Designing a minibinder against a bacterial response regulatory domain

The starting design is a 64-residue minibinder with three helices, and it has no reliably predicted position on its target, a response regulatory domain-containing protein from Bacteria candidate phyla. All structures and outcomes described here are computed rather than measured, so real binding may differ.

Target sequence: MPKRILIIEDEKSIANALKFKLKFEGFDVINAQNGKEAILFLEKETVDFILLDLIMPKMDGFQVLEKLKEIKIKIPVAVLTNLGQLDDEKRAIELGAIAFFVKSDKPIAEIVEWVKEKLK

Starting binder sequence: QEYSGLSEEELYRKLRELARRFAERFGKDVGERFFEIGLEALRDARDDDDNVDYLMYLFEEEAQ

A model of the two together, with the target as the first chain:
């Protein structure tokens, strides 16, 4: 069965671009548009990897990371965000993220290649 | 390139052309995957011109 990736991202254009690239590379991809939707999904399903946007309207990405740690989810999480303040990366890593990407710093293709290598 | 002014049929025709180029280089199965996944992405982007433009740009880059 293909590896499954959950994208937690409310911006349609970014989510669709990630979904296209990851599906073309052979992954099964699910998009949750906010943290609450993501947590509800993970209560019933499992995935092999999570791409998480920190900036979301209702439950921000730090709250998602805290919730995942609280419910002891072992799935690797990489953060993908529009804004990268100095403390955001440190805080995300402290809460268990294994990587932190600022969208404006890297093309989506590079992020997808990193995920491929990580899930080999 | 500006793709947001194209009709849905014109967008699908362009995607099919890109998929044919994939098939010529990498085999029929790869071309079919590219078309199927790209078509799903375009349907999801429906009525969002910036999303359509970004997706078509990505499709063109993959087809190079």
């Amino acid at each position: 069965m293909p590896k499954r990736i959950l994208i937690i991202e409310d911006e349609k254009s970014i989510a669709n671009a990630l979904k296209f690239k990851l599906k073309f590379e052979g992954f099964d991809v699910i998009n949750a548009q906010n943290g609450k939707e993501a947590i509800l999904f993970l209560e019933k399903e499992t995935v092999d990897f999570i791409l998480l946007d920190l900036i979301m309207p209702k439950m921000d990405g730090f709250q998602v990371l805290e919730k995942l740690k609280e419910i002891k989810i072992k799935i690797p999480v990489a953060v993908l965000t529009n804004l990268g303040q100095l403390d955001d990366e440190k805080r995300a890593i402290e809460l268990g993220a294994i990587a932190f990407f600022v969208k404006s710093d890297k093309p989506i293709a590079e992020i997808v290649e990193w995920v491929k290598e990580k899930l080999k | 390139q500006e793709y947001s002014g194209l009709s849905e049929e014109e967008l699908y025709r362009k995607l099919r052309e890109l998929a044919r180029r994939f098939a010529e280089r990498f085999g029929k199965d790869v071309g079919e995957r590219f078309f199927e996944i790209g078509l799903e992405a375009l349907r999801d982007a429906r009525d969002d011109d910036d999303n359509v433009d970004y997706l078509m740009y990505l499709f063109e880059e993959e087809a190079q």

Trial 1 makes the swaps Glu2Arg, Asp44Glu, Tyr54Leu and Glu62Arg in the binder. Following these swaps, predicted binding is reduced. They span the opening loop and helices 2 and 3, but neither design settles on the target, so contacts cannot explain the loss. The starting design remains the running best, the design on which each new trial is built.

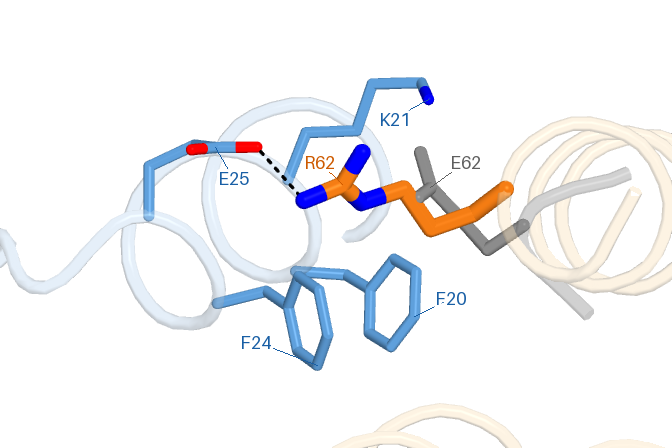
Glu62Arg near target Phe20, Lys21, Phe24 and Glu25, with the old side chain gray, the new one orange and target residues blue. Each close-up shows one of several predicted models, with close polar atoms joined by dashes; only those that persist from model to model count as bonds in the text.

Trial 2 combines Tyr12Phe, Leu39Ala, Ala41Ser and Phe59Leu. Here the swaps lower predicted binding. They touch all three helices and mostly remove hydrophobic bulk. The binder's placement stays uncertain, leaving the cause unclear, and the set is dropped.

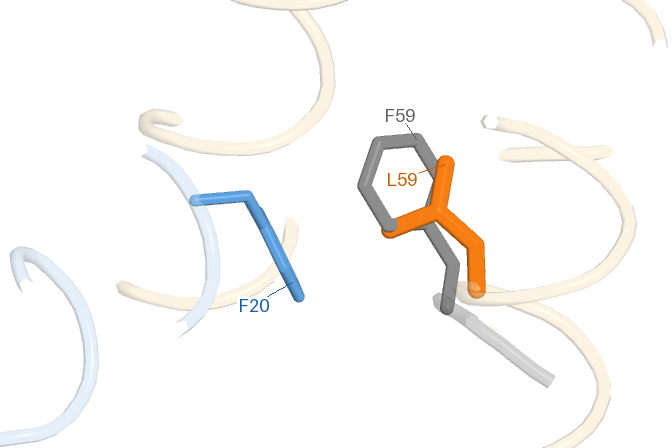
Phe59Leu beside target Phe20.

Trial 3 pairs Phe26Asp in helix 1 with Glu62Thr in helix 3. According to the structural model, the pair increases binding to the target. The binder now takes a defined position, in which Thr62 hydrogen bonds to target Lys21 and rests against target Phe24. Threonine plausibly suits this spot because it offers both a hydroxyl for the lysine and a methyl for the ring. Asp26 makes no lasting target contact, though it could help indirectly. Both swaps enter the running best.

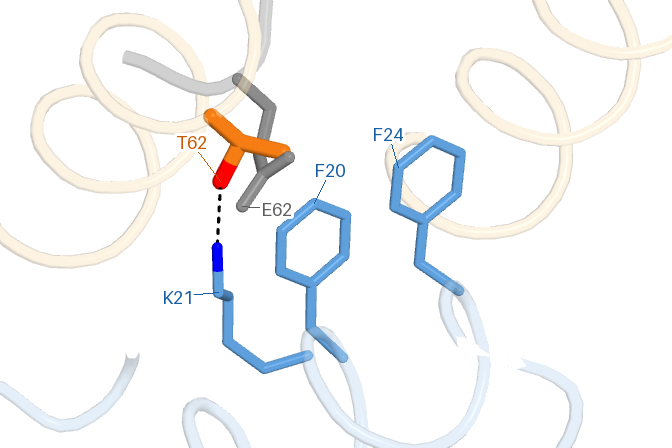
Glu62Thr with target Phe20, Lys21 and Phe24.

In trial 4, if we introduce Arg33Met and Asn51Leu, we see much looser predicted binding. In the running best, Arg33 on helix 2 lies against target Phe24 and hydrogen bonds to its backbone, while Asn51 on helix 3 touches target Ser13. The variant loses its defined placement, perhaps because neither new side chain can form comparable hydrogen bonds, and it is discarded.

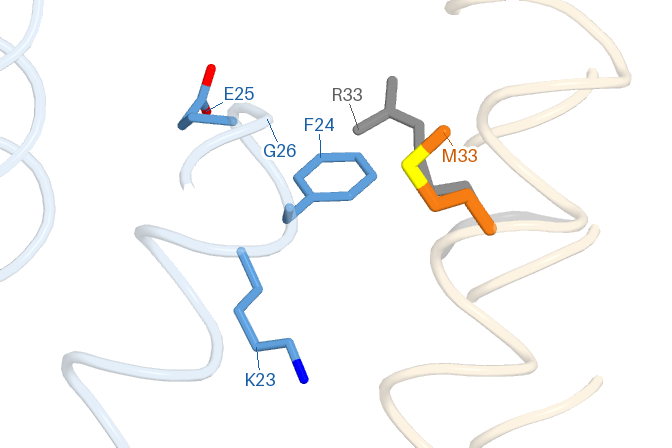
Arg33Met near target Lys23, Phe24 and Glu25, with the variant laid onto the earlier design's pose.

Trial 5 makes Phe22Val, Val30Ile, Phe59Leu and Thr62Glu. Following these swaps, modelled binding is reduced. Binder Phe22, Val30 and Thr62 previously surround target Phe24, and Phe59 meets target Phe20, whereas the variant cannot be placed reliably. Every design so far with glutamate at 62 lacks a settled position, which hints that threonine matters, although the other swaps may share the blame.

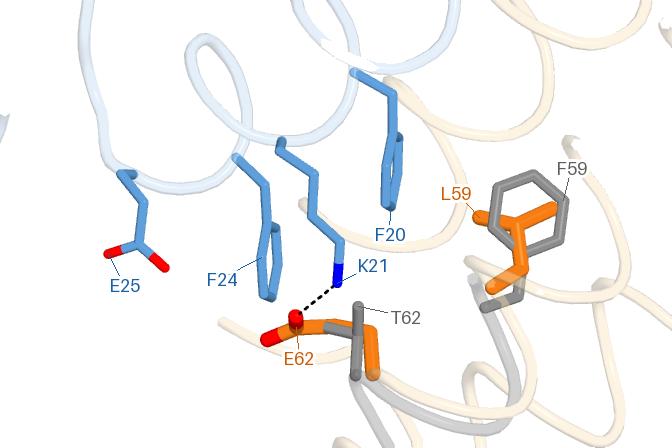
Thr62Glu and Phe59Leu with target Phe20, Lys21, Phe24 and Glu25.

Trial 6 tests Leu58Arg alone. Here the swap lowers predicted binding. Leu58, on helix 3, sits against the small hydrophobic side chain of target Ala17. With arginine the binder no longer docks in a clear way, suggesting that this site has little tolerance for a long, charged residue.

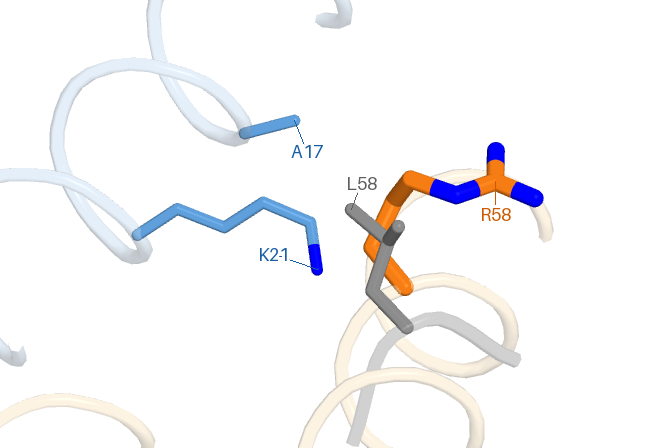
Leu58Arg near target Ala17 and Lys21.

Trial 7 tests Leu58Val. According to the structural model, this swap greatly increases binding. Where leucine meets target Ala17, valine meets target Phe20, Lys21 and Ile108. Nearby, binder Asn51 gains a hydrogen bond to target Asn16, and binder Tyr54 leaves target Ile108 for Ser13 and Ile14. The shorter hydrophobic side chain probably lets helix 3 seat more snugly along the target. Val58 joins the running best.

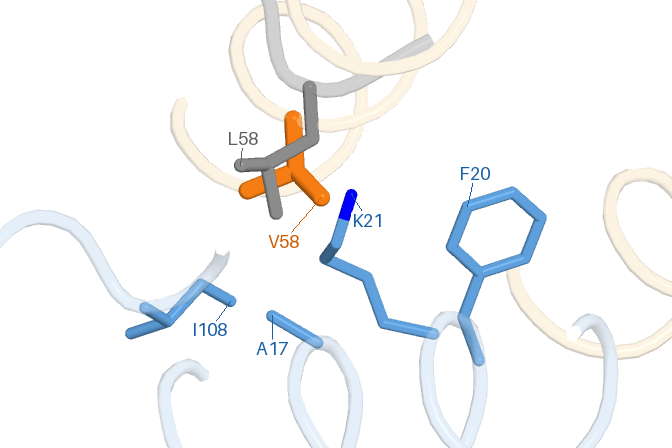
Leu58Val among target Ala17, Phe20, Lys21 and Ile108.

In trial 8, if we introduce Phe34Leu in helix 2, we see far looser computed binding. Both residues touch target Phe20 and Phe24, but the variant loses the backbone hydrogen bond between binder Ala41 and target Asn16. A broad aromatic ring may fill the space beside the target's rings better than leucine, and so hold helix 2 in position. Phe34 stays.

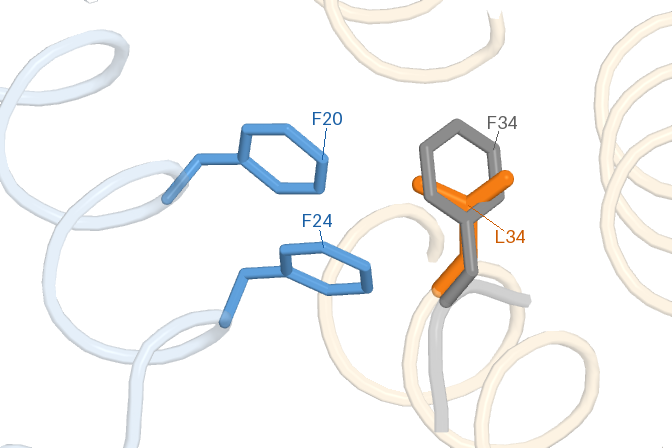
Phe34Leu with target Phe20 and Phe24.

Trial 9 combines Phe22Leu, Ala41Glu, Leu55Ile and Phe59Leu. Following these swaps, predicted binding is reduced. Glu41 still hydrogen bonds to target Asn16, reaches target Phe20 and forms salt bridges with target Lys19 and Lys23. Ile55 engages target Ala17, which leucine only grazes, and positions 22 and 59 keep their partners. Elsewhere, binder Asp44 pairs with target Lys19, while Arg33 stops packing against target Phe24. These changes are mostly gains and do not explain the decline.

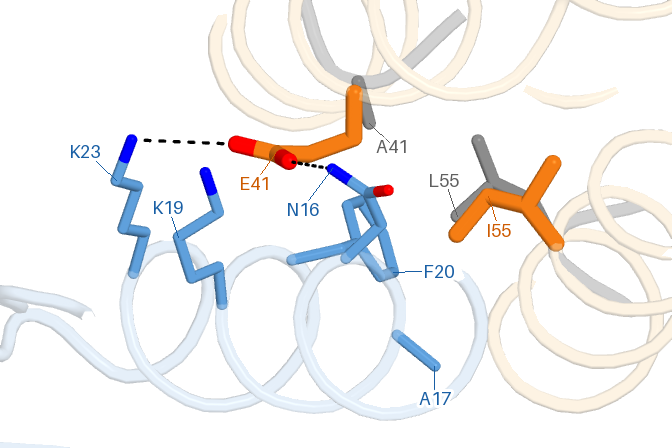
Ala41Glu and Leu55Ile with target Asn16, Ala17, Lys19, Phe20 and Lys23.

Trial 10 combines Glu2Arg, Phe22Val, Tyr54Leu and Phe59Leu. Here the swaps raise predicted binding. Leu54 keeps the tyrosine's contacts with target Ser13, Ile14 and Ala17 and adds Ile108. Leu59 stays against target Phe20, now joined by binder Leu55. In exchange, binder positions 22 and 33 largely give up packing with target Phe24, and Val58 leaves target Ile108. Position 2 remains outside the interface. A better fit along helix 3 is plausible, but no swap is isolated, and each has also appeared in a losing set. All four enter the running best.

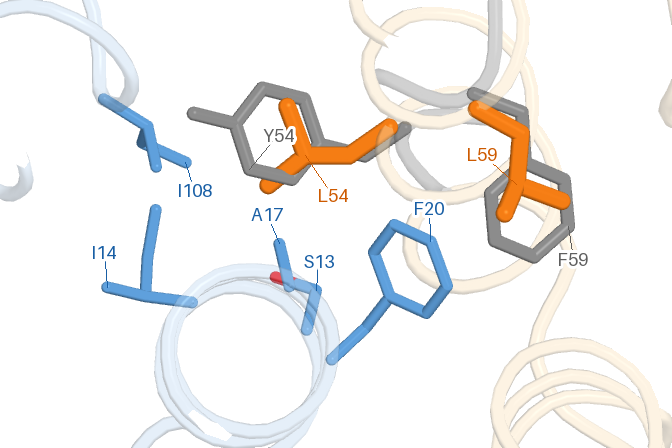
Tyr54Leu and Phe59Leu with target Ser13, Ile14, Ala17, Phe20 and Ile108.

Trial 11 tests Met56Phe. According to the structural model, the swap leaves binding essentially unaffected. Although position 56 lies on helix 3, neither side chain holds a contact with the target, which probably explains the indifference. Met56 is retained.

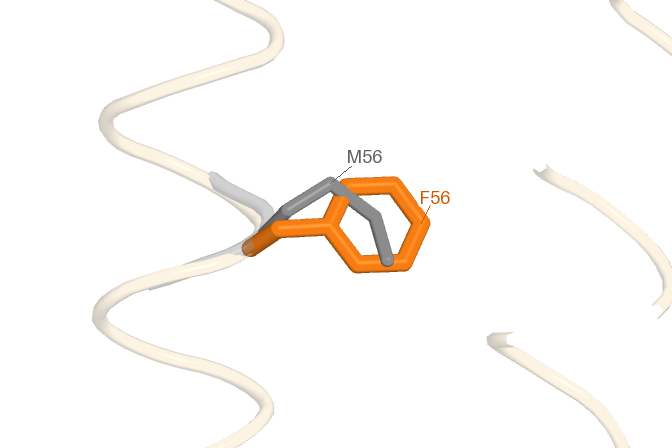
Met56Phe, with no target residue close enough to draw.

In trial 12, if we introduce Glu40Lys and Leu59Phe, we see looser modelled binding. Glu40 on helix 2 forms a salt bridge with target Lys23, whereas Lys40 carries the same charge as that partner and hardly reaches it. Phe59 still meets target Phe20, but binder Leu55 and Thr62 lose that ring, with Leu55 moving to target Asn16 and Ala17. Charge repulsion, crowding or both could be responsible.

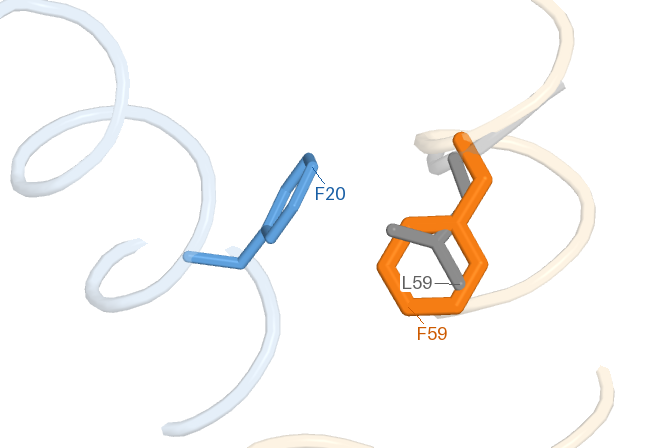
Leu59Phe beside target Phe20.

Trial 13 tests Arg33Leu. Following this swap, predicted binding is reduced. Arginine's hydrogen bond to the backbone of target Phe24 gives way to nonpolar contact with the same residue. Together with the methionine in trial 4, this suggests that a hydrogen bond donor is worth more here than extra hydrophobic surface.

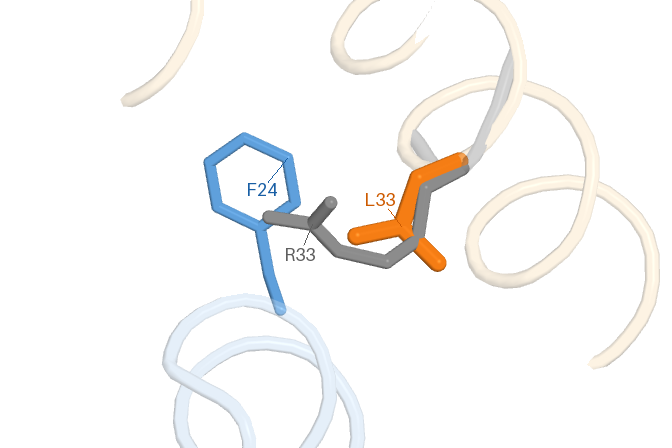
Arg33Leu beside target Phe24.

Trial 14 tests Ile37Arg in helix 2. Here the swap lowers computed binding. Arginine touches target Phe20 and Lys23 as isoleucine does, but binder Thr62 loses contact with target Phe20. A flexible, positive side chain next to a lysine is probably a poor substitute for a compact hydrophobic one. Ile37 stays.

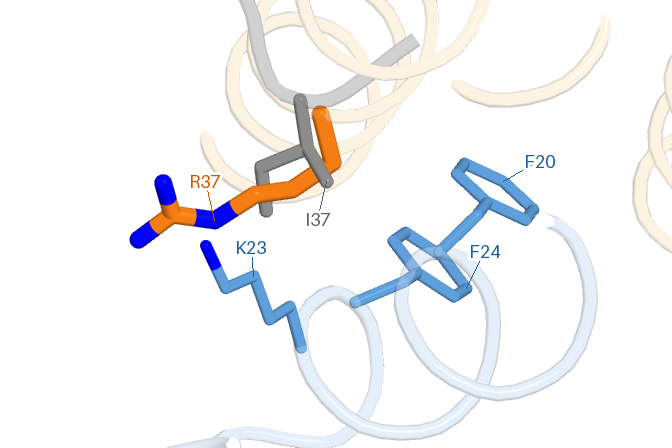
Ile37Arg with target Phe20, Lys23 and Phe24.

Trial 15 pairs Tyr12Phe in helix 1 with Glu32Arg in helix 2. According to the structural model, the pair leaves binding about the same. Neither position engages the target before or after, which may be why even a charge reversal passes with little effect. The running best is unchanged.

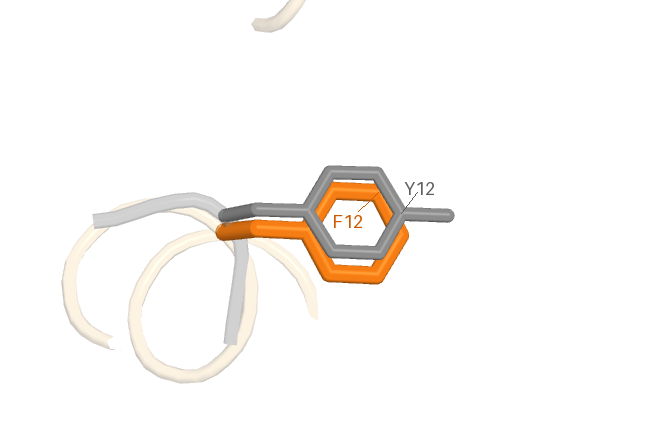
Tyr12Phe, with no target residue near enough to show.

In trial 16, if we introduce Val30Ile, Ala41Val, Val58Ile and Leu59Gly, we see much looser predicted binding. Ile30 stays on target Phe24, and Val41 trades a backbone hydrogen bond for packing with target Asn16, Lys19 and Phe20. On helix 3, Gly59 scarcely reaches target Phe20, Ile58 and Thr62 lose it, and Leu54 loses target Ile108. Uncovering that ring is a likely cause, and glycine may also weaken the helix. A new salt bridge from binder Glu40 to target Lys19 does not compensate.

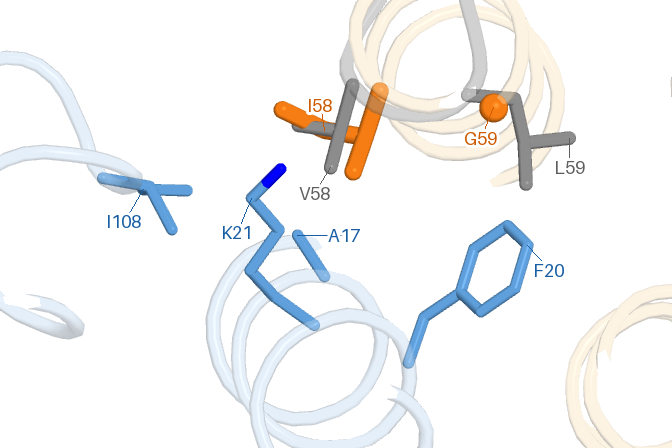
Val58Ile and Leu59Gly with target Ala17, Phe20, Lys21 and Ile108.

Trial 17 combines Ala45Gly, Asn51Lys, Leu54Trp and Glu61Met. Following these swaps, modelled binding is sharply reduced, and the binder shifts on the target. Lys51 leaves target Ser13 and Asn16 for a salt bridge with Glu11. Trp54 moves from target Ser13, Ile14 and Ala17 toward Leu80, Lys103 and Pro107. Met61 picks up target Lys21, while Gly45 makes no stable contact. In the new position, binder Phe34 loses target Phe24, and Ile37 and Glu40 lose target Lys23. The larger residues at 51 and 54 may push the binder out of its better arrangement.

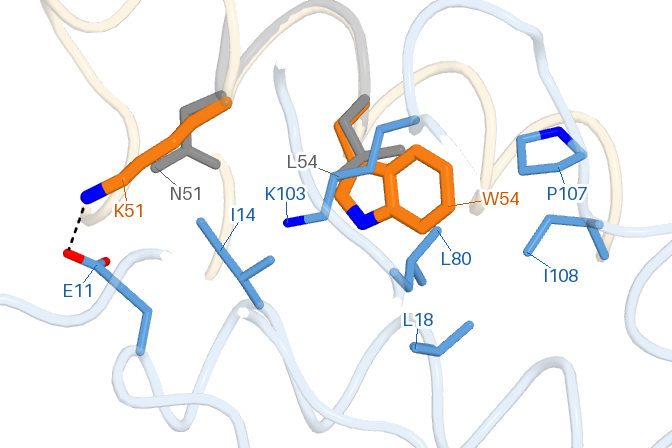
Leu54Trp and Asn51Lys near target Glu11, Ile14, Leu80, Lys103, Pro107 and Ile108, with the old binder laid onto the new pose.

Trial 18 pairs Ile37Val with Val58Ala. Here the swaps lower predicted binding by a large margin. Val37 keeps target Phe20 and Lys23 and adds Phe24. Ala58 makes a backbone hydrogen bond to target Lys21 but lacks valine's packing with that residue and Phe20, and binder Leu54 loses target Ile108. Binder Glu61 gains a salt bridge with target Lys21, and Arg33 regains packing with target Phe24, yet the smaller side chains probably leave the center of the interface underfilled. Neither swap is kept.

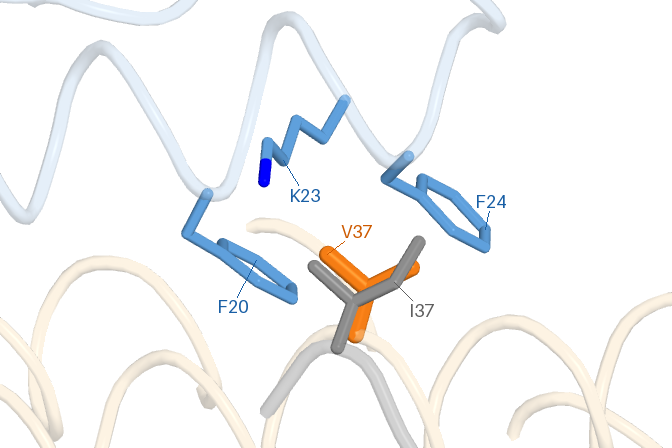
Ile37Val with target Phe20, Lys23 and Phe24.

The best design overall comes from trial 10 and carries Glu2Arg, Phe22Val, Phe26Asp, Tyr54Leu, Leu58Val, Phe59Leu and Glu62Thr. It is predicted to bind far better than the start, through a confidently modelled interface on helices 2 and 3.

Final binder sequence: QRYSGLSEEELYRKLRELARRVAERDGKDVGERFFEIGLEALRDARDDDDNVDLLMYVLEETAQ

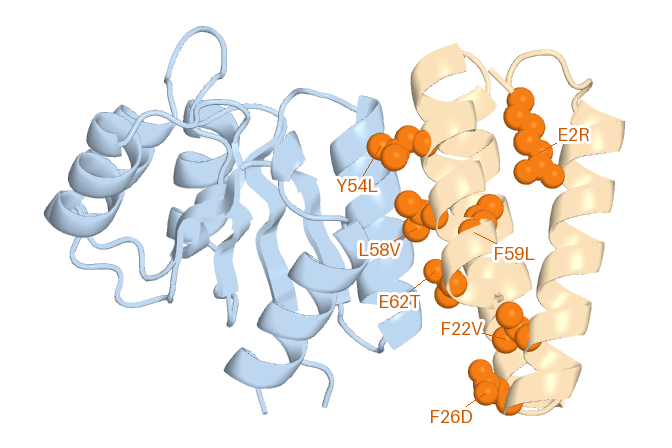
The whole final complex, with the target pale blue, the binder pale orange and side chains that differ from the start as orange spheres.

The predictions favor a binder that covers target Phe20 and Phe24 with closely fitted hydrophobic side chains. Binder Phe34 spans both rings, supported by Val30, Ile37, Leu55, Val58 and Leu59, while Leu54 extends the patch to target Ile14, Ala17 and Ile108. Single swaps give the clearest preferences: an aromatic ring over leucine at 34, valine over leucine or arginine at 58, isoleucine over arginine at 37, and arginine over leucine at 33.

Around this patch, the favored design supplies matched polar partners. Binder Arg33 hydrogen bonds to the backbone of target Phe24, Glu40 pairs with target Lys23, Thr62 bonds to target Lys21, and Asn51 and the backbone of the small Ala41 bond to target Asn16. Apart from Arg33, the support for these comes from combined swaps and is less certain. The predictions argue against putting positive charge in the hydrophobic patch or replacing its polar neighbors with nonpolar residues. More tentatively, they disfavor lysine at 40, larger residues at 41 and 51, tryptophan at 54, and trimming 58 or 59 until they no longer reach target Phe20.